# Side-chain swaps in a nanobody against a PrcB family protein

The target is a protease complex subunit of the PrcB family from Clostridia, and the sequence may cover only one domain. The site combines a loop segment, the helical turn that follows it, and neighbouring strands. Every structure and binding outcome here is computed, and none is measured.

Target sequence: MKKAMIIALAAILLFPTACSKKEKVDFSSSIPSSNKKENSTVPSQEEEGKKISFETVDREQVPKTLMDRINILKKKRGFIYYKDDSSGYIYIAALMGERPTGGYVISVNNVEEYQDKIKVKVEERLPDKNQMVTMALTQPYTVVRIKSSKANIVVENQNGMKLEEIINDQ

Starting nanobody: DVQLVESGGGVVQPGGSLRLSCVASGYTSGIYEMGWYRQAPGKEREKVAHIFWSGNTDYADSAKGRFTISRDESKNTVYLQMNSLRPEDTAAYYCRALNFESGRSYWGQGTLVTVSS

Here is the predicted structure of the unmutated complex.
């Protein structure tokens, strides 16, 4: 019938640029040292993560083992990963879960390597108010690959909320 | 579909500079990551840099401090400014556009950069 009569994706997403700039606030240079408070302060996880390079993977280039799991799991919100021993890459898929329309996007914006973990920061984006979207269910996801030897992966969104690892293939 | 055309490659001496350009055309609605990749003879293609629609950038370790990716939306063009070039930067350089909704990438045909004394 009147399916998707109009799919206009001209939603101009204003960058909340001000917010992005804030984290570079970097008066880091004005903190010459780790100022300790009187209470011995530094939690065991105070170390600063090192930004590492990552590549957003074209869906056609996702390893079949991982893609098969994505196709089973993508209605769920969470993450899965696949280590490719032959290349040394770790592939990480972040799954937004099932959404009522098109226009939802998940992307990886930053990857940080710590002594004992990799932290993957994603942005989960809703359709803009004026965006015309398809009226079909979608299951948005993104895949990145990195080179790292760390086994522990944490994925969290722009609000600090975690995407949990999906352990089984139901 | 998106079409990408690179330009700006050439032969330079070590320490020189080049600016690569990638002009995008065709159907371009959507949210894209734009990037530069390179492939040296006998090696796998590797990321050099990418830029999100938000302006956020990411660089391979080999490019940090020497290369800058940027975008001019009014011209649908992405640039790679390459400074302090070294012989190991010799490669074919490819522009990539990845659509975040489809997960599909589009590639240009490449532009050759040769850094030699």
């Amino acid at each position: 019938m009147k399916k998707a009569m109009i799919i206009a994706l001209a939603a101009i997403l204003l960058f909340p640029t001000a917010c992005s700039k804030k984290e570079k606030v970097d008066f880091s240079s004005s903190i010459p040292s780790s100022n300790k408070k009187e209470n011995s302060t530094v939690p065991s996880q105070e170390e600063e993560g090192k930004k590492i390079s990552f590549e957003t993977v074209d869906r056609e280039q996702v390893p079949k083992t991982l893609m098969d799991r994505i196709n089973i799991l993508k209605k769920k919100r969470g993450f899965i990963y696949y280590k490719d021993d032959s290349s040394g890459y770790i592939y990480i898929a972040a799954l937004m879960g099932e959404r009522p329309t098109g226009g939802y996007v998940i992307s990886v914006n930053n990857v940080e390597e710590y002594q004992d973990k990799i932290k993957v920061k994603v942005e989960e984006r809703l359709p803009d108010k004026n965006q015309m979207v398809t009226m079909a269910l979608t299951q948005p996801y993104t895949v990145v690959r990195i080179k790292s030897s760390k086994a522990n992966i944490v994925v969290e969104n722009q609000n600090g909320m975690k995407l949990e690892e999906i352990i089984n293939d139901q | 579909d998106v079409q990408l055309v690179e330009s700006g490659g050439g032969v330079v001496q070590p320490g020189g500079s080049l600016r690569l350009s990638c002009v995008a055309s065709g159907y371009t609605s959507g949210i894209y990551e734009m990037g530069w990749y390179r492939q040296a003879p006998g090696k796998e293609r590797e990321k050099v840099a990418h830029i999100f629609w938000s302006g956020n950038t990411d660089y391979a370790d080999s490019a940090k401090g020497r290369f800058t990716i940027s975008r001019d939306e009014s011209k649908n063009t992405v640039y790679l400014q390459m400074n302090s070039l070294r012989p190991e930067d010799t490669a074919a350089y490819y522009c990539r556009a990845l659509n975040f909704e489809s997960g599909r990438s589009y590639w240009g045909q490449g532009t050759l950069v040769t850094v030699s004394s």

Numbering is sequential along each chain and follows no antibody scheme. Initially, the nanobody's CDR2 and framework meet target residues 51 to 55, its CDR3 runs past target Thr56 to Arg59, and its Phe52, Trp53 and Phe100 rest on the strands. Each candidate is built from and compared with the reference, the best design so far. Swaps always refer to the nanobody.

## Aromatic residues of CDR2 and CDR3

Tyr59Phe/Phe100Ile is predicted to bind more weakly than the starting design. In CDR2, position 59 loses its backbone hydrogen bond to target Ser53. In CDR3, Phe100 covers target Val105 and Ser107, whereas isoleucine reaches only Val105. Either loss could matter.

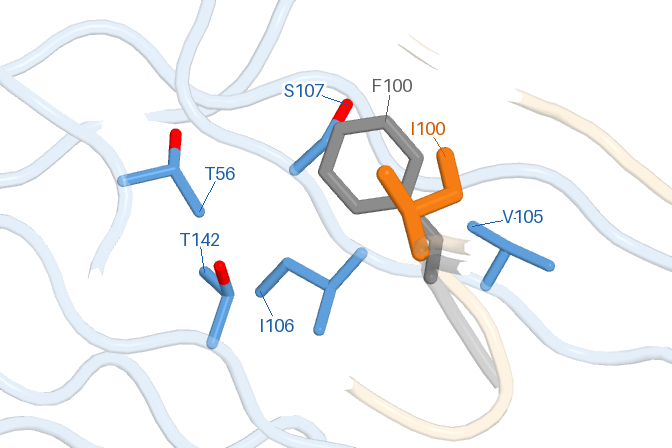
Phe100Ile near target Val105 and Ser107, with the old side chain gray, the new one orange and target residues blue. Here and below, any dashes link polar atoms that lie close in one sampled model; the description keeps to bonds found in a majority of the models.

Phe52Tyr/Ser102Asn is far inferior by the score. Phe52 lies against target Phe54, Val108 and Asn109, but tyrosine keeps only Phe54, perhaps because its hydroxyl fits poorly there. Position 102 grazes target Arg59 in both designs.

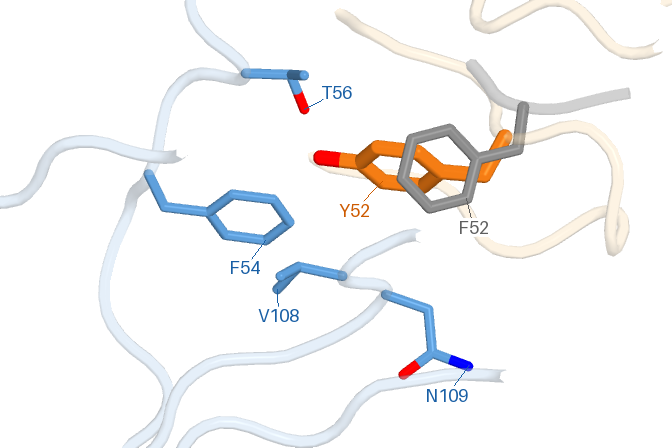
Phe52Tyr with target Phe54, Val108 and Asn109.

Trp53Tyr/Ser102Gln is predicted to bind more tightly and becomes the reference. Tyr53 preserves tryptophan's packing on target Arg125 and adds a hydrogen bond to Glu123, while Gln102 stays peripheral. The pose shifts, and nanobody Arg96 gains a salt bridge to target Asp58. The tyrosine hydroxyl plausibly helps, though neither swap is tested alone.

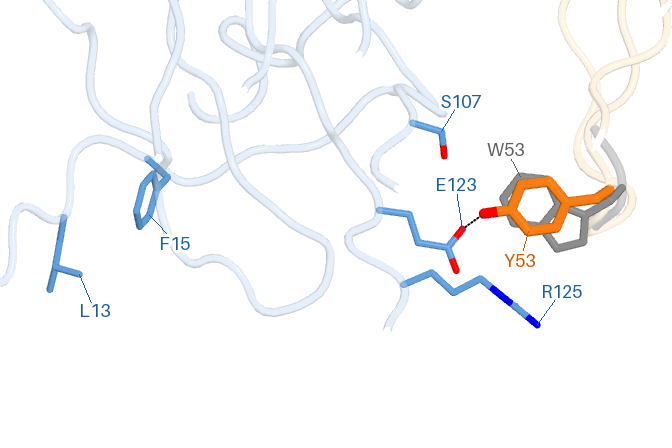
Trp53Tyr with target Ser107, Glu123 and Arg125.

## Along the target loop

Asp58Phe/Leu98Phe is superior by the score, and both swaps are carried forward. Nanobody position 58 gives up a salt bridge to target Lys51 and a hydrogen bond to Ser53, and instead packs against Ile52 and Ser53. In CDR3, Phe98 extends leucine's contact with target Thr56 to Asp58, and the pose adjusts. Broader packing may outweigh polar bonds that compete with water.

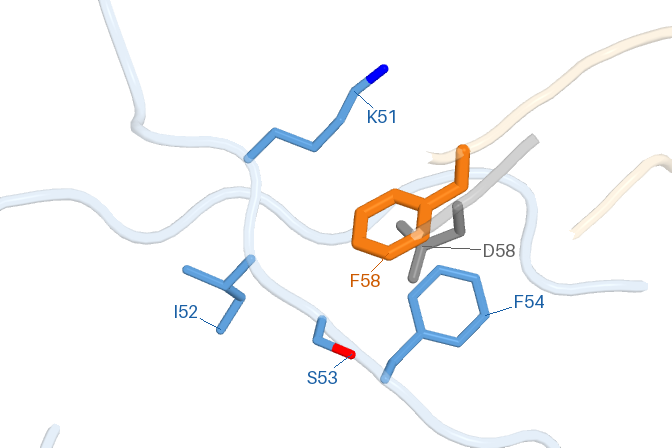
Nanobody Asp58Phe beside target Lys51, Ile52, Ser53 and Phe54.

Arg96Val is predicted to bind much more weakly. Arg96, at the base of CDR3, bonds to the backbone of target Thr56 and pairs with Asp58. Short, uncharged valine can do neither, and the candidate has no reliable placement. This single swap suggests that the arginine anchors the complex.

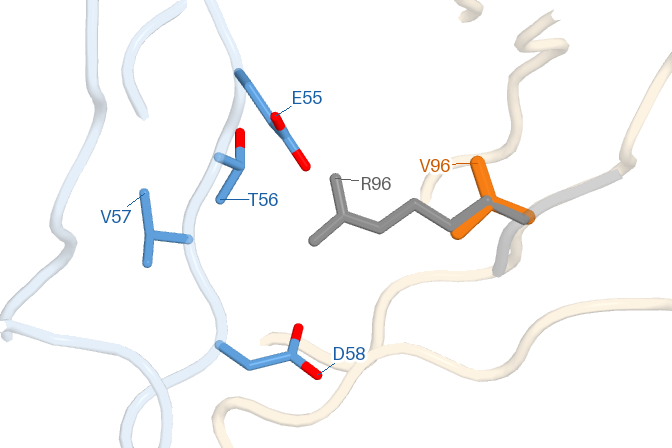
Arg96Val laid onto the reference pose, near target Thr56 and Asp58.

By the score, Glu33Asp/Phe58Ser is far inferior. In CDR1, Glu33 hydrogen-bonds to target Thr56, which the shorter aspartate apparently cannot reach. Serine gives up the ring's packing on target Ile52 and Ser53. The pose shifts, and nanobody His50 also loses target Phe54.

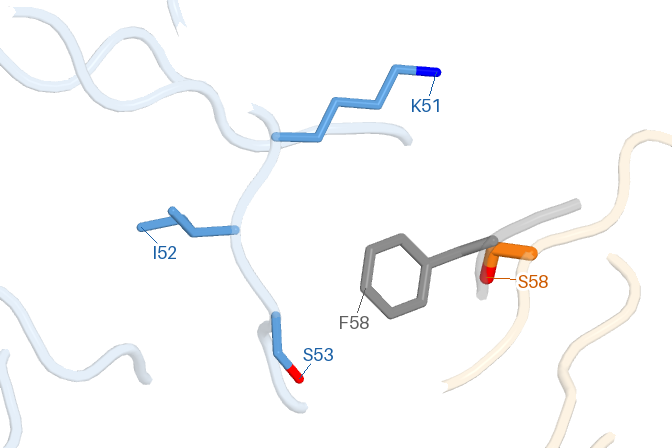
Phe58Ser beside target Lys51, Ile52 and Ser53.

## The ends of the site

Asn56Leu/Gly103Trp is predicted to bind far more weakly. Leu56 turns a glancing contact with target Asn109 into packing. Trp103 retains glycine's backbone hydrogen bond to target Arg59 and adds packing on Arg59, Tyr141, Thr142 and Val143. These gains do not explain the result, although the shifted pose could reflect crowding or a strained CDR3.

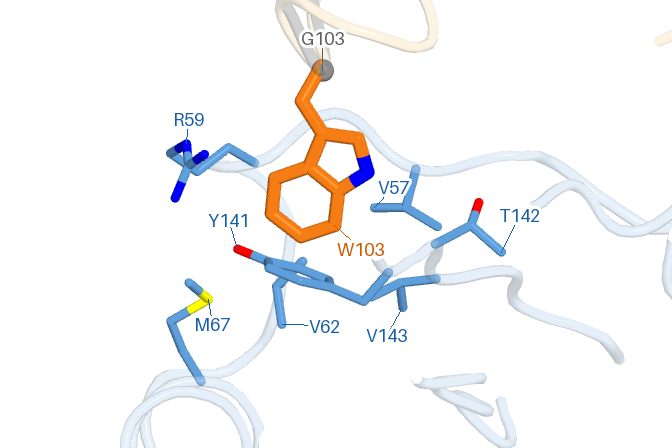
Gly103Trp with target Arg59, Tyr141, Thr142 and Val143, the reference laid onto the new pose.

Arg96Tyr/Gly103Asp also proves far inferior by the score. No dependable pose emerges, leaving arginine's bonds to target Thr56 and Asp58 and glycine's bond to Arg59 without counterparts. Removing the arginine could suffice, so the effect of Asp103 is unresolved.

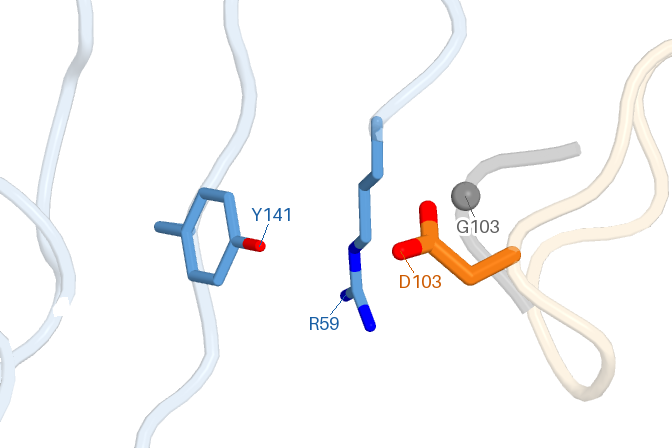
Gly103Asp laid onto the reference pose, near target Arg59 and Tyr141.

For Tyr53Ile/Arg104Trp, predicted binding is much weaker. In this reference, Tyr53 only brushes target Arg125, and Arg104 only brushes target Asp58. Neither replacement makes a stable contact, and the nanobody docks differently. Such light original contacts do not account for so large a loss.

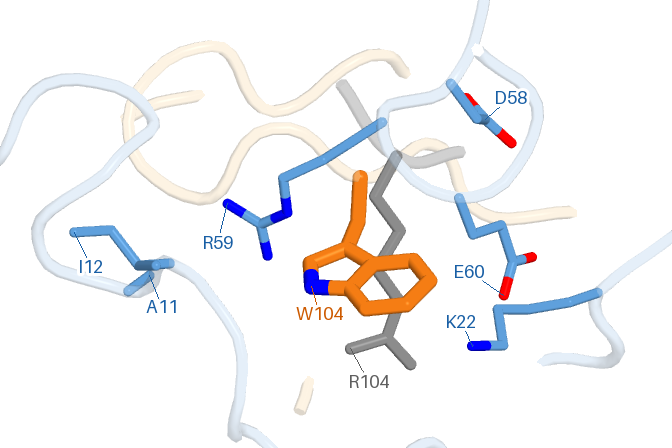
Arg104Trp with target Asp58, Arg59 and Glu60, the reference laid onto the new pose.

Ser54Asp/Phe100Ile is far inferior by the score. The nanobody adopts another pose: position 54 leaves the edge of target Arg125 to bond with Thr65 and Tyr82, and position 100 leaves Val105 and Ser107 for Asp68 and Arg69. These new contacts appear to be a poor substitute for the original site.

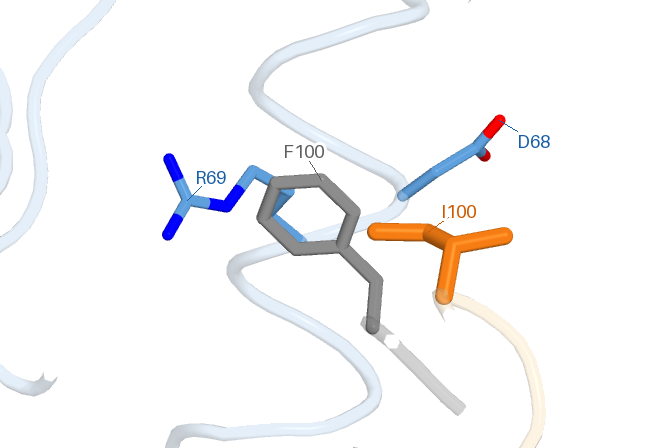
Phe100Ile with target Asp68 and Arg69, the reference laid onto the new pose.

Phe100Val/Gly103Thr is expected to bind much more weakly. Valine keeps target Val105 but loses Ser107, while Thr103 keeps the backbone bond to Arg59 and adds contact with Tyr141. As the pose shifts, nanobody Glu33 switches from target Thr56 to Ser107, and nanobody His50 leaves Phe54, suggesting a looser hold on the loop.

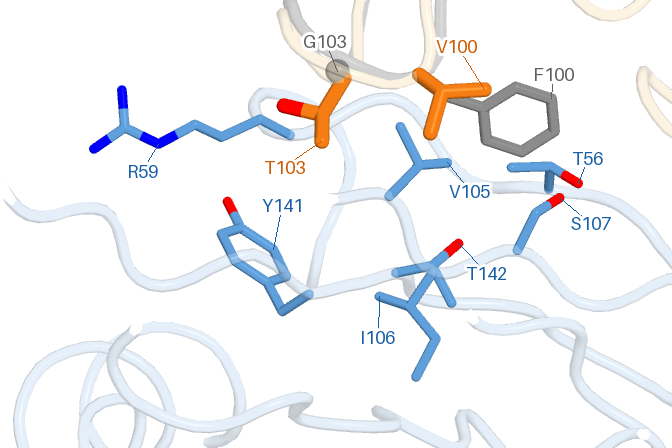
Phe100Val/Gly103Thr with target Arg59, Val105, Ser107 and Tyr141.

The score rates Arg96Ala/Gly103Leu as far inferior. Alanine offers nothing in place of arginine's bonds to target Thr56 and Asp58, and the nanobody binds in a different pose. Leu103 holds the backbone bond to target Arg59 and touches Tyr141, which evidently does not compensate.

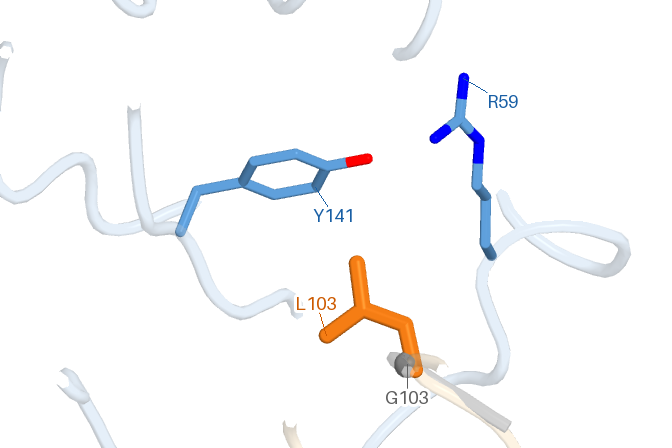
Gly103Leu with target Arg59 and Tyr141.

## The strand face and the base of CDR3

Phe52Lys is predicted to bind more tightly and becomes the reference. Where phenylalanine only packs on target Val108 and Asn109, lysine hydrogen-bonds to Ser107, Asn109 and the Val108 backbone, and forms a salt bridge with Glu123. With a shift in pose, nanobody Tyr53 packs on target Ser107 and Glu123, and nanobody Ser54 bonds to Glu123. This oxygen-rich patch seems to suit a flexible, positive side chain better than a ring.

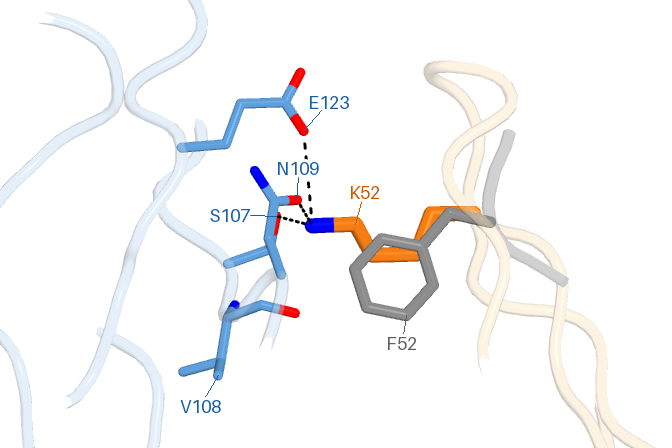
Phe52Lys with target Ser107, Val108, Asn109 and Glu123.

Phe100Ala is inferior by the score. Firm packing on target Val105 and Ser107 dwindles to faint contact with Val105 and Arg59. The pose shifts, and nanobody Tyr53 loses target Val105 and Ser107 too. The ring therefore probably both covers the strand and steadies CDR2 against it.

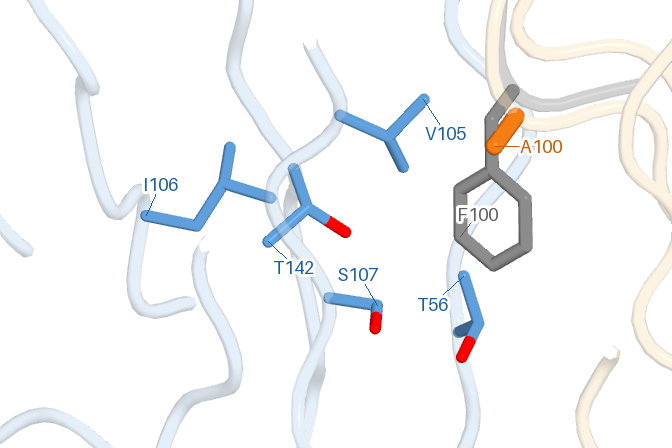
Phe100Ala with target Thr56, Val105 and Ser107.

Arg96Tyr/Ser105Gly is predicted to bind far more weakly. In the reference, nanobody Arg96 and Ser105 both engage target Asp58, through a salt bridge and hydrogen bonds respectively. With both side chains replaced, the candidate cannot be placed with confidence, as in the earlier tyrosine and valine swaps at 96.

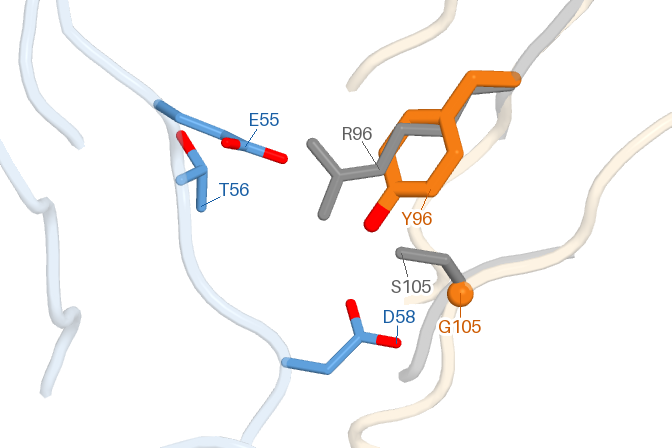
Arg96Tyr/Ser105Gly laid onto the reference pose, near target Glu55, Thr56 and Asp58.

Lys52Leu/Ser54Tyr is inferior by the score. Leucine forfeits lysine's polar network and merely skims target residues 107 to 109. Tyr54 loses serine's bond to target Glu123, but bonds to Ser107 and Asn109 and packs on Glu123 and Arg125. It thus takes over some of lysine's partners, and the missing charge is a likely reason for the shortfall.

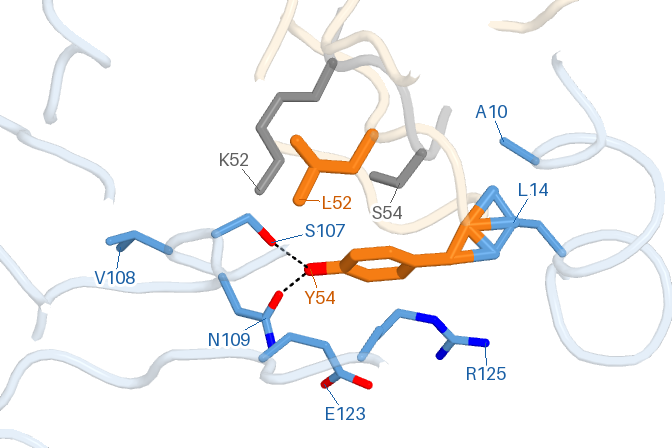
Lys52Leu/Ser54Tyr with target Ser107, Asn109, Glu123 and Arg125.

Phe100Tyr is predicted to bind about as tightly as the reference, which is retained. Despite a shift in pose, tyrosine covers target Val105 and Ser107 just as phenylalanine does. The ring appears to be what matters, with the hydroxyl adding little.

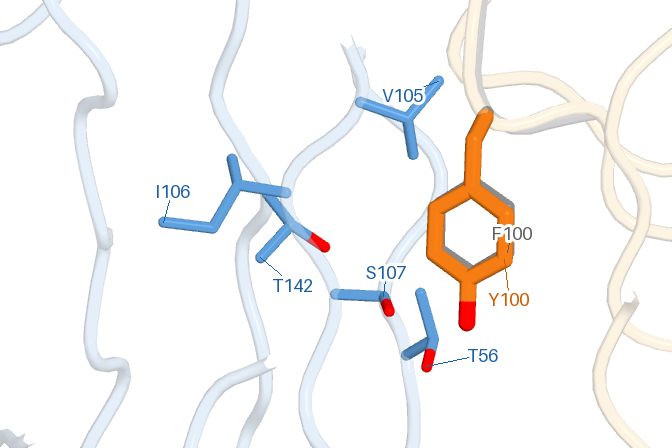
Phe100Tyr with target Thr56, Val105 and Ser107.

## The interface as a whole

The best design carries Phe52Lys/Trp53Tyr/Asp58Phe/Leu98Phe/Ser102Gln. It is predicted to bind far more tightly than the starting nanobody, with a confidently modelled interface.

Final nanobody: DVQLVESGGGVVQPGGSLRLSCVASGYTSGIYEMGWYRQAPGKEREKVAHIKYSGNTFYADSAKGRFTISRDESKNTVYLQMNSLRPEDTAAYYCRAFNFEQGRSYWGQGTLVTVSS

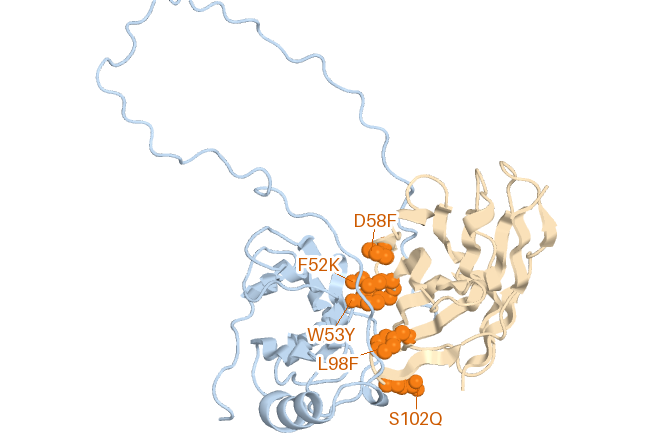
The final complex, with the target pale blue, the nanobody pale orange and side chains that differ from the start as orange spheres.

Along the target loop, the predictions favor arginine at nanobody position 96, reaching target Asp58 and the Thr56 backbone, with nanobody Glu33 and Ser105 supplying further hydrogen bonds. Phenylalanines at nanobody positions 58 and 98 cover the loop, although their benefit is shown only as a pair.

On the strands, the predictions favor lysine at nanobody position 52, facing target Ser107, Asn109 and Glu123, with nanobody Tyr53 and Ser54 alongside. Position 100 suits an aromatic ring over target Val105 and Ser107.

The predictions argue against replacing nanobody Arg96 or putting a smaller, aliphatic side chain at position 100. Glycine is the safest choice at 103: every candidate that replaces it fares much worse, even with added contacts, though each also carries a second swap.